User: The target is a winged helix-turn-helix domain-containing protein from Cryobacterium, and the binder is a nanobody.

Target sequence: MFSLAGAQTTLPPSSLTLLRVLLAAGGTVTSRASLTATLPEMQDDHAVDVAISRLRQALPEPGLVATVIKRGYRIDV

Starting nanobody: EVQLVESGGGVVQPGGSLRLSCVASRIIVSKHIMAWYRQTPGNQRDWLATILRNGFIVYADSVKGRFTVSRDNAKNTVYLQMNSLRPEDTALYYCRDLKYNYWGQGTLVTVSS

Computed backbone of the complex, before any changes:
């Protein structure tokens, strides 16, 4: 049973970029401030929250991205 | 305790290919998020790719198109196929289980001209 590279290509580019940042953090929390500093298209905390919502909607496992209240977001390992 | 054993490293010419294996014990690889990393001396470990529980795979931009991850559940093994290798790919390669944060001992890949 093998995953197809095509599954990766179904994500919008901005959602894929966000997912890569969260995966590179390896399960640690990434703050909204870190995301705005790293991803120029995310100008403020609201833009980050919107982008996270879009990423969740695009993922086959929406629970993959966990909210850590007052801290930010992480991959739910 | 979880054990991850990487193998398949070696010396290869630029443009060549290698397939790395990560054999896991005491976990079922398809129920864990597994990832590949590499490390050069004096640097932090660089994330390369992650395979999610459902088999969805995400690659770092630096290796997209050249590296492919696969999983063989019967052998409880995750693979990293590396093509079009460059001297910059010379590193110690690790697999990682994200749930319990276990790492293998690594397998050395040397790409030399």
């Amino acid at each position: 049973m093998f995953s197809l590279a095509g599954a990766q290509t179904t994500l919008p580019p901005s959602s894929l970029t966000l997912l890569r940042v969260l995966l590179a953090a390896g399960g640690t929390v990434t703050s909204r401030a870190s995301l705005t500093a790293t991803l120029p298209e995310m100008q403020d905390d609201h833009a980050v929250d919107v982008a996270i919502s879009r990423l969740r909607q695009a993922l086959p496992e929406p629970g993959l991205v966990a909210t850590v209240i007052k801290r930010g977001y992480r991959i739910d390992v | 305790e979880v054990q991850l054993v990487e193998s398949g490293g070696g010396v290869v010419q630029p443009g060549g290919s290698l397939r790395l294996s990560c054999v896991a014990s005491r976990i079922i690889v398809s129920k864990h998020i597994m990832a590949w990393y590499r490390q050069t001396p004096g640097n932090q470990r660089d994330w390369l790719a992650t395979i999610l529980r459902n088999g969805f795979i995400v690659y770092a931009d630096s290796v997209k198109g050249r590296f492919t991850v696969s999983r063989d559940n019967a052998k409880n093994t995750v693979y990293l196929q590396m093509n079009s290798l460059r001297p910059e790919d010379t590193a110690l390669y690790y697999c990682r289980d994200l749930k319990y944060n276990y790492w293998g001992q690594g397998t050395l890949v040397t790409v030399s001209s």

How does this design sit on the target?

Reply: Every structure and outcome here reflects a computational prediction of the interface, not an experiment. Numbering is sequential along each chain, with no antibody scheme.

In the binder's CDR2, T50 rests on target L23, V58 on target L19 and L23, L52 on target L64, and F56 on target A7. Binder R53 forms a salt bridge with target E61 and a hydrogen bond to the backbone of target D76, while the backbone of binder Y59 hydrogen-bonds to target R20.

From the framework, W47 covers target R20, L23 and A24. Binder D61 pairs with that arginine, and the like-charged binder K64 lies near it. I33 in CDR1 and L98 in CDR3 meet target V77. L98 also touches target G26, whose backbone hydrogen-bonds to binder R96.

User: Each trial makes replacements in the template, the best nanobody so far. What does L52→M do?

Reply: Predicted binding is much weaker. Methionine keeps the contact with target L64 and also reaches target L23. The extra reach may not make up for losing leucine's branched, less flexible shape.

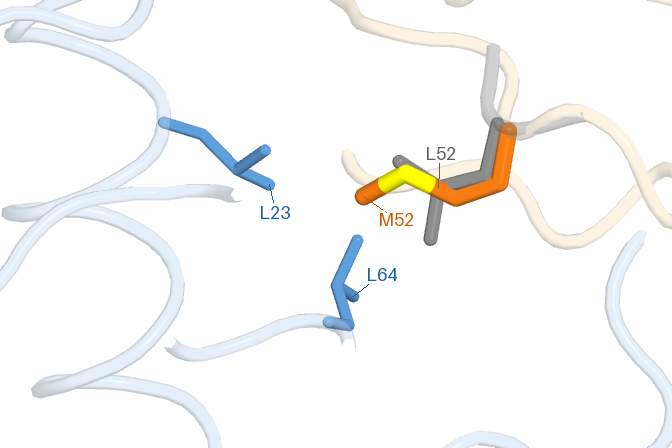
Binder L52→M is shown beside target L23 and L64, with the old side chain gray, the new one orange and target residues blue. The close-ups each come from a single predicted structure, whose polar contacts are dashed; the description keeps to bonds found in a majority of the models.

User: What about I33→V in CDR1?

Reply: It is far inferior by the score. Valine still touches target V77, and binder Y59 and K64 pick up target S3 and M1, respectively. Being a carbon smaller, valine perhaps fills the space beside V77 less well.

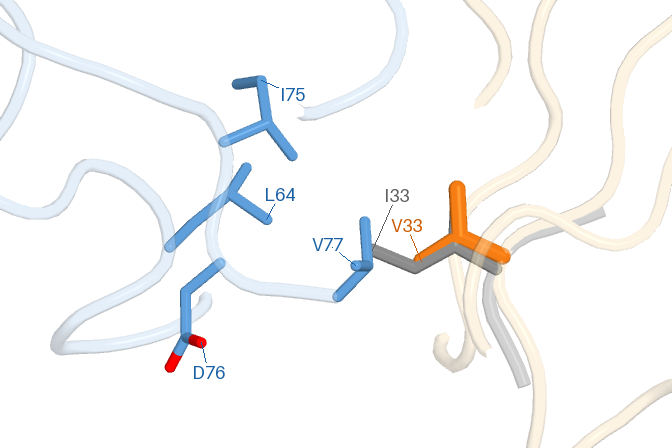
Binder I33→V is shown with target L64, I75, D76 and V77.

User: And K99→N in CDR3?

Reply: Predicted binding becomes far weaker. Lysine only grazes target V77, yet with asparagine the nanobody cannot be placed reliably on the target. That faint contact does not explain so large an effect.

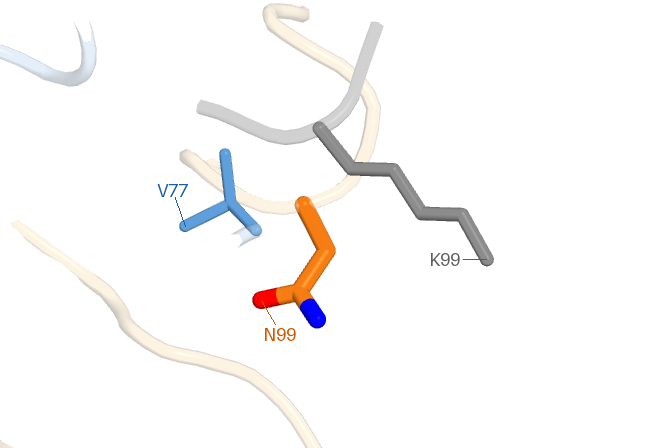
Binder K99→N appears next to target V77.

User: How does its neighbor fare with L98→F?

Reply: This design is inferior by the score. Phenylalanine meets target G26 and V77 as leucine does, and binder F56 gains a contact with target F2. With the same partners at position 98, a flat ring may simply fit less well than a branched chain.

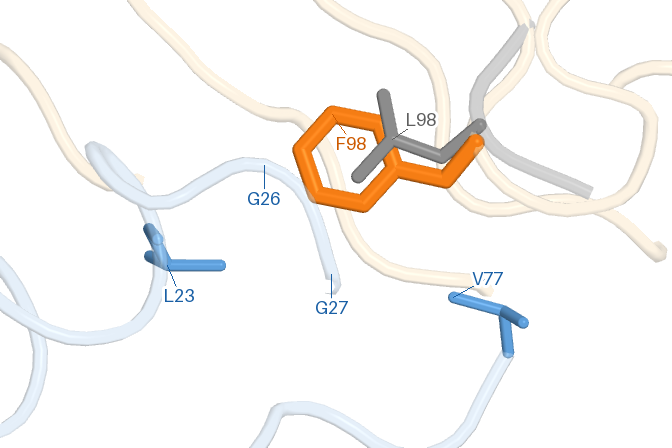
Binder L98→F is drawn among target L23, G26, G27 and V77.

User: What happens with R53→Y?

Reply: Much weaker binding is predicted, so the starting design remains the template. The salt bridge to target E61 and the hydrogen bond to target D76 disappear, leaving tyrosine to brush those residues and target V77. A neutral ring probably cannot stand in for arginine's charged tip.

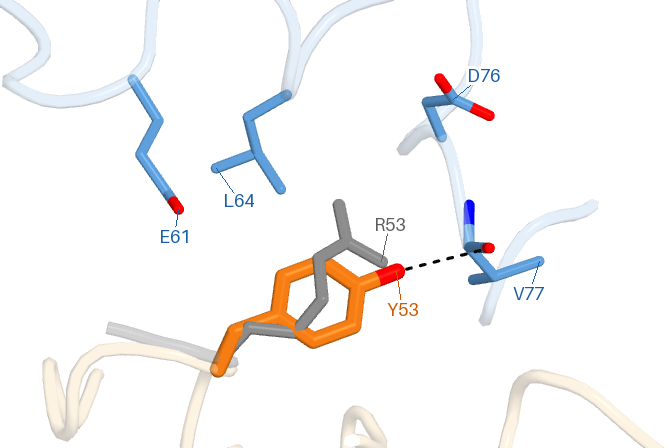
Binder R53→Y is shown with target E61, L64, D76 and V77.

User: What does Y59→Q give?

Reply: Predicted binding is stronger, and this becomes the template. Both residues hydrogen-bond to target R20 through their backbone, so that contact does not explain the gain. The aromatic ring appears unnecessary at this CDR2 position.

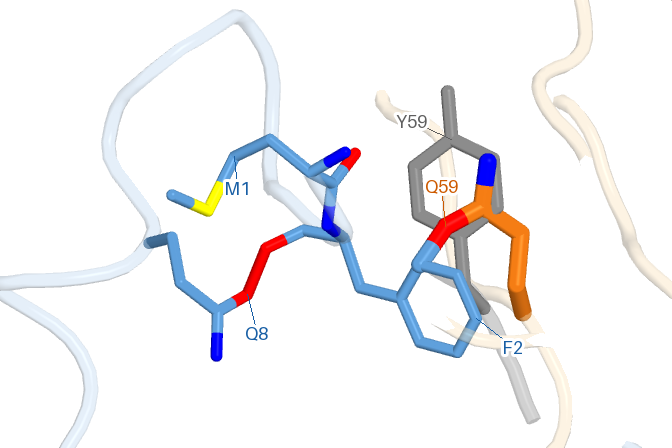
Binder Y59→Q is drawn with target M1, F2 and Q8.

User: How about F56→Y?

Reply: It is about level by the score, and the template stays. In this template, binder F56 lies against target L4 and P60. Tyrosine keeps both, and it and binder V58 also touch target F2. The added hydroxyl and contacts bring no evident benefit.

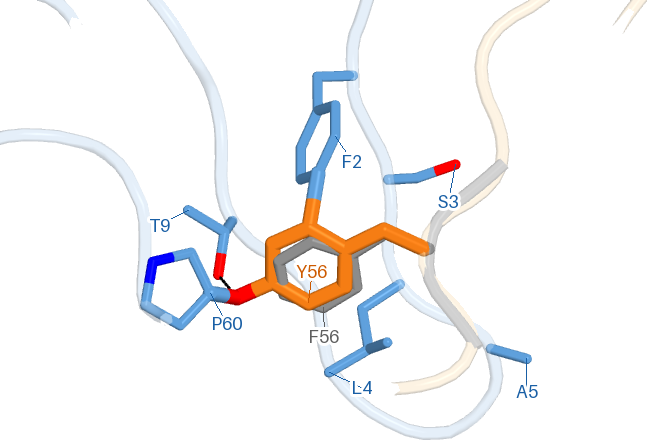
Binder F56→Y appears with target residues including F2, L4 and P60.

User: What follows from L52→Y?

Reply: The result is far inferior by the score. Leucine sits against target L64, whereas the tyrosine design has no dependable docking arrangement. Together with the methionine trial, this suggests a spot that needs leucine's size and shape as well as its hydrophobicity.

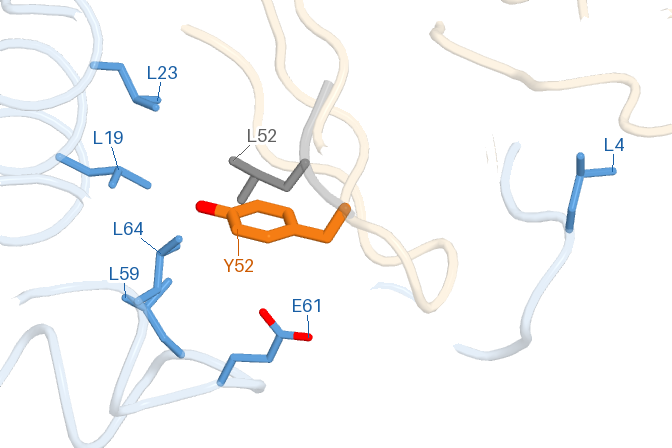
Binder L52→Y is shown amid target residues including L19, L23, L59 and L64.

User: And R96→H in CDR3?

Reply: That makes predicted binding much weaker. Arginine only skims target G26 in this template, and histidine makes no consistent target contact. Arginine's length or charge may matter, though the contacts alone hardly account for the size of the loss.

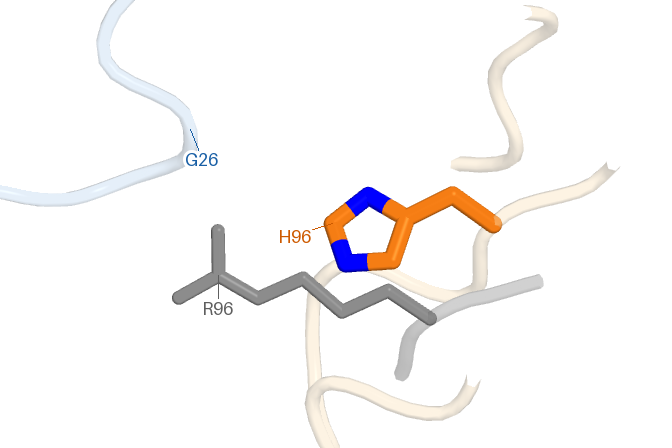
Binder R96→H is drawn with target G26.

User: What does R53→G do?

Reply: By the score it is far inferior. Glycine has no side chain to reach target E61 or the backbone of target D76, and the nanobody's placement becomes uncertain. As with tyrosine, losing these polar links is a likely cause, and glycine may also loosen the loop.

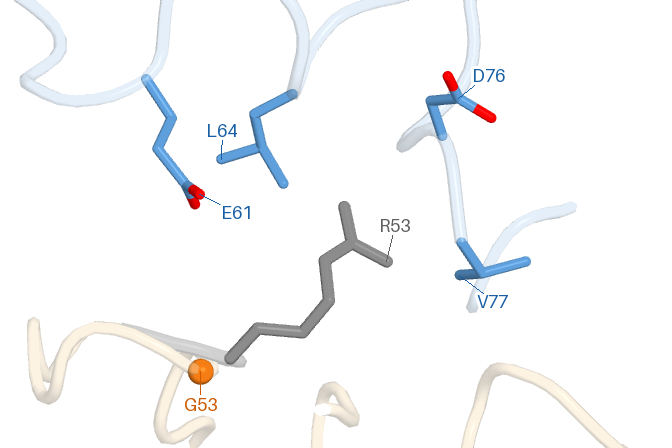
Binder R53→G appears with target E61, L64, D76 and V77.

User: How does Q59→T compare?

Reply: Predicted binding is essentially unchanged, so glutamine stays. Threonine preserves the hydrogen bond to target R20, as one would expect of a bond made by the binder's main chain.

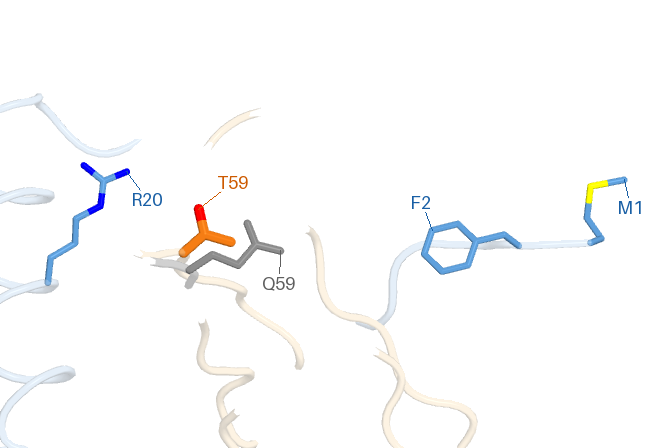
Binder Q59→T is shown with target M1, F2 and R20.

User: What about N54→S + F56→M, both in CDR2?

Reply: The pair is superior by the score and joins Y59→Q in the template. Asparagine lightly touches target P60, and serine lightly touches both P60 and target E61. Methionine retains phenylalanine's contact with P60 but gives up target L4. A smaller polar residue and a flexible hydrophobic one may settle better around the proline, but neither replacement can be credited alone.

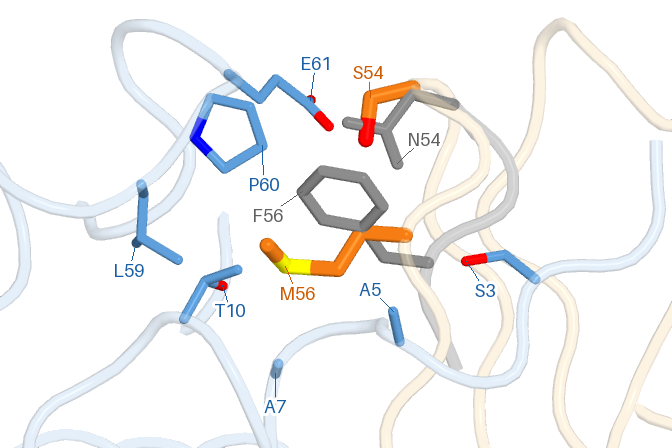
Binder N54→S + F56→M is drawn with target residues including A7, L59, P60 and E61.

User: What is the effect of R53→H?

Reply: Predicted binding is weaker, so arginine stays. Histidine lies against target E61 and hydrogen-bonds with it, including through backbone. Elsewhere, binder I57 gains target A5 and binder R96 gains target G26. These apparently do not repay the lost salt bridge and bond to target D76, since histidine is shorter and mostly neutral.

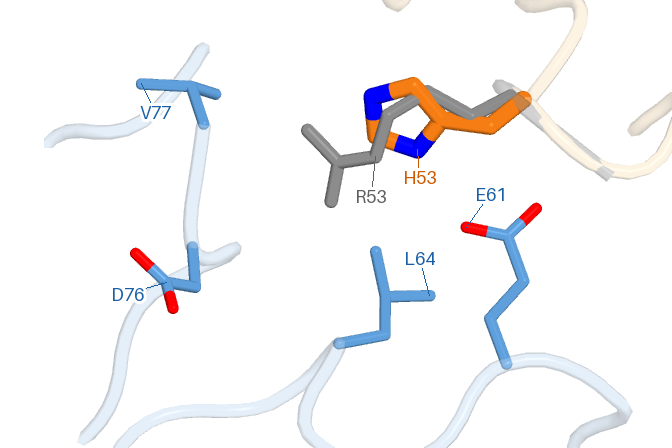
Binder R53→H is shown with target E61, L64, D76 and V77.

User: And I57→A?

Reply: Stronger binding is predicted, and the replacement is carried forward. Isoleucine leans on target S3, whereas alanine makes a backbone hydrogen bond to target Q8. Binder D61 also gains close contact with target R20. Trimming the side chain plausibly lets this stretch of CDR2 backbone approach the target's N-terminal region.

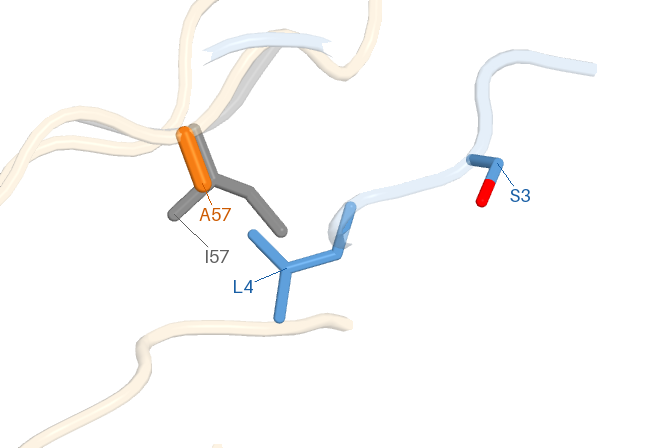
Binder I57→A appears beside target S3 and L4.

User: What comes of S54→W?

Reply: It roughly ties with the template by the score and is not kept. Serine now rests on target P60, while tryptophan spreads across target L4, L59, P60, E61 and L64. The nanobody shifts, however, and binder I33, M56 and T68 lose target V77, P60 and L4, respectively. The local gain seems to be offset elsewhere.

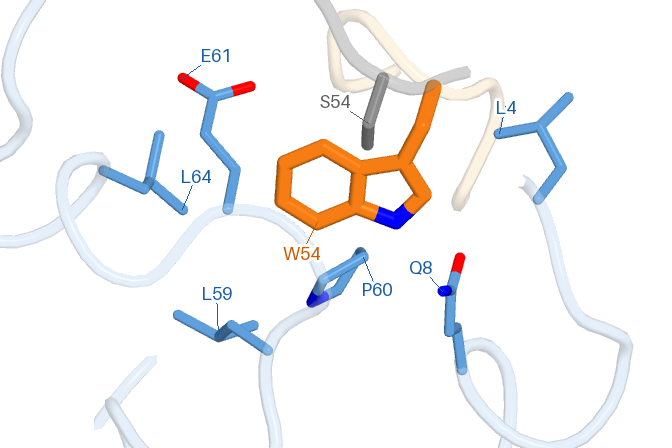
Binder S54→W is drawn among target L4, Q8, L59, P60, E61 and L64.

User: How does S54→M + A57→W fare?

Reply: This pair is inferior by the score. Position 54 trades target P60 for target E61. Tryptophan lies along target L4, A5 and G6 and forms a main-chain hydrogen bond with target A7, in place of alanine's bond to target Q8. Packing is also lost between binder D61 and target R20, and between binder T68 and target L4. Bulk at 57 may be unwelcome, but this trial does not separate the replacements.

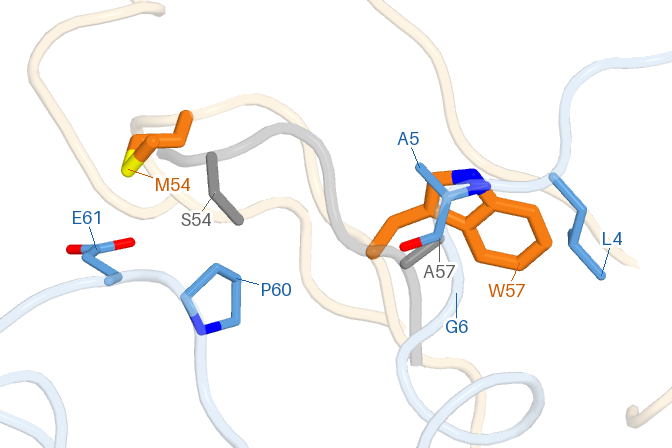
Binder S54→M + A57→W is shown with target L4, A5, G6, P60 and E61.

User: And S54→M + L98→A?

Reply: Predicted binding comes out weaker, leaving the template as it is. Methionine touches target E61 as well as P60, while alanine keeps target V77 but loses leucine's contact with target G26. That loss could matter, although methionine is present in both of these pairs and is not tested alone.

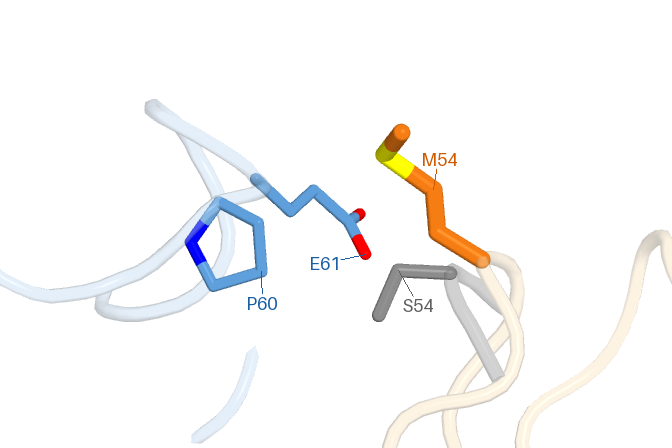
Binder S54→M is drawn beside target P60 and E61.

User: What does R53→H do now that the template carries A57?

Reply: It is again inferior by the score. Histidine contacts and hydrogen-bonds to target E61 as before, and binder S54 adds hydrogen bonding to that glutamate. The salt bridge and the bond to target D76 are gone, and binder T68 leaves target L4. Extra neutral hydrogen bonds seem an incomplete substitute for arginine's charge and reach.

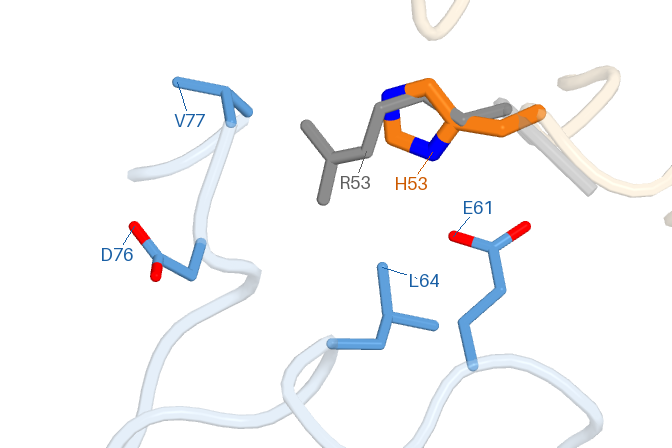
Binder R53→H appears among target E61, L64, D76 and V77.

User: What about Q59→A?

Reply: Predicted binding holds about steady, and the template keeps glutamine. The backbone bond to target R20 persists, though binder T68 loses its contact with target L4. Since glutamine, threonine and alanine perform alike, the earlier gain may come from removing tyrosine.

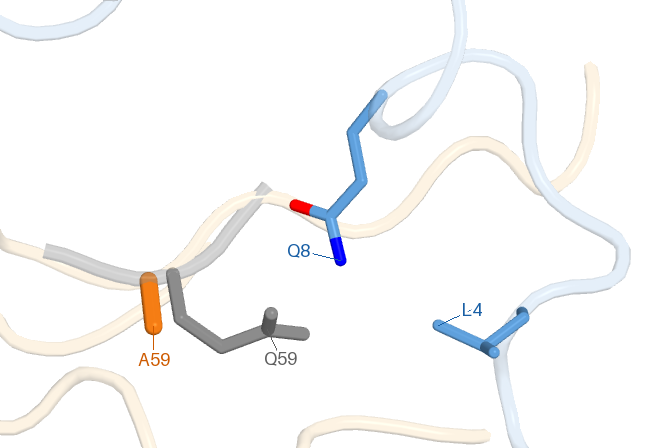
Binder Q59→A is shown with target L4 and Q8.

User: Which design is best overall?

Reply: It is the template carrying N54→S + F56→M + I57→A + Y59→Q, all in CDR2. Its predicted binding is much stronger than the starting design's, and its interface is modelled with confidence.

Final nanobody: EVQLVESGGGVVQPGGSLRLSCVASRIIVSKHIMAWYRQTPGNQRDWLATILRSGMAVQADSVKGRFTVSRDNAKNTVYLQMNSLRPEDTALYYCRDLKYNYWGQGTLVTVSS

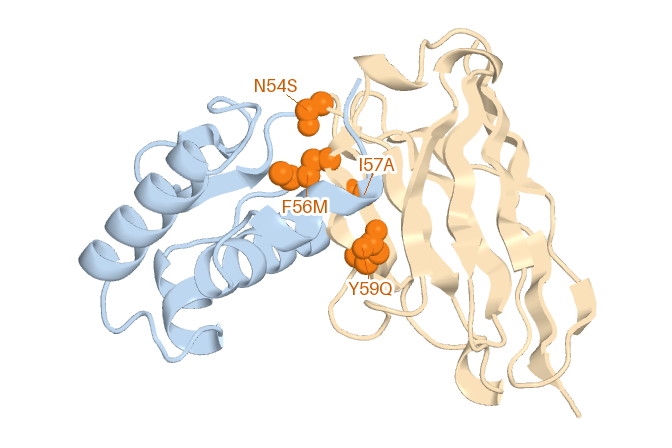
The whole final complex is shown with the target pale blue, the binder pale orange and the side chains that differ from the start as orange spheres.

User: What does this target want from a binder?

Reply: The predictions favor closely fitted hydrophobic side chains alongside a charged anchor. That anchor is binder R53, linking target E61 and the backbone of target D76, where tyrosine, glycine and histidine all fall short. Branched aliphatic residues are preferred nearby: binder L52 on target L64, I33 on target V77, and L98 on target G26 and V77. Binder R96 and K99 are also worth keeping, although their modest contacts do not reveal why.

Binder W47, T50 and V58 cover the target helix around L23, and binder D61 pairs with target R20, but no trial tests alternatives there.

Binder positions 57 and 59 make backbone hydrogen bonds to target Q8 and R20. The predictions favor small alanine at 57, and glutamine, threonine or alanine over tyrosine at 59. Near target P60, they favor binder S54 and M56 as a pair.

They discourage aromatic rings at binder 52, 53 and 98, methionine at 52, and shortening I33. They also give no reason to add bulk merely to touch more of the target, since extra contacts often leave predicted binding unchanged or weaker.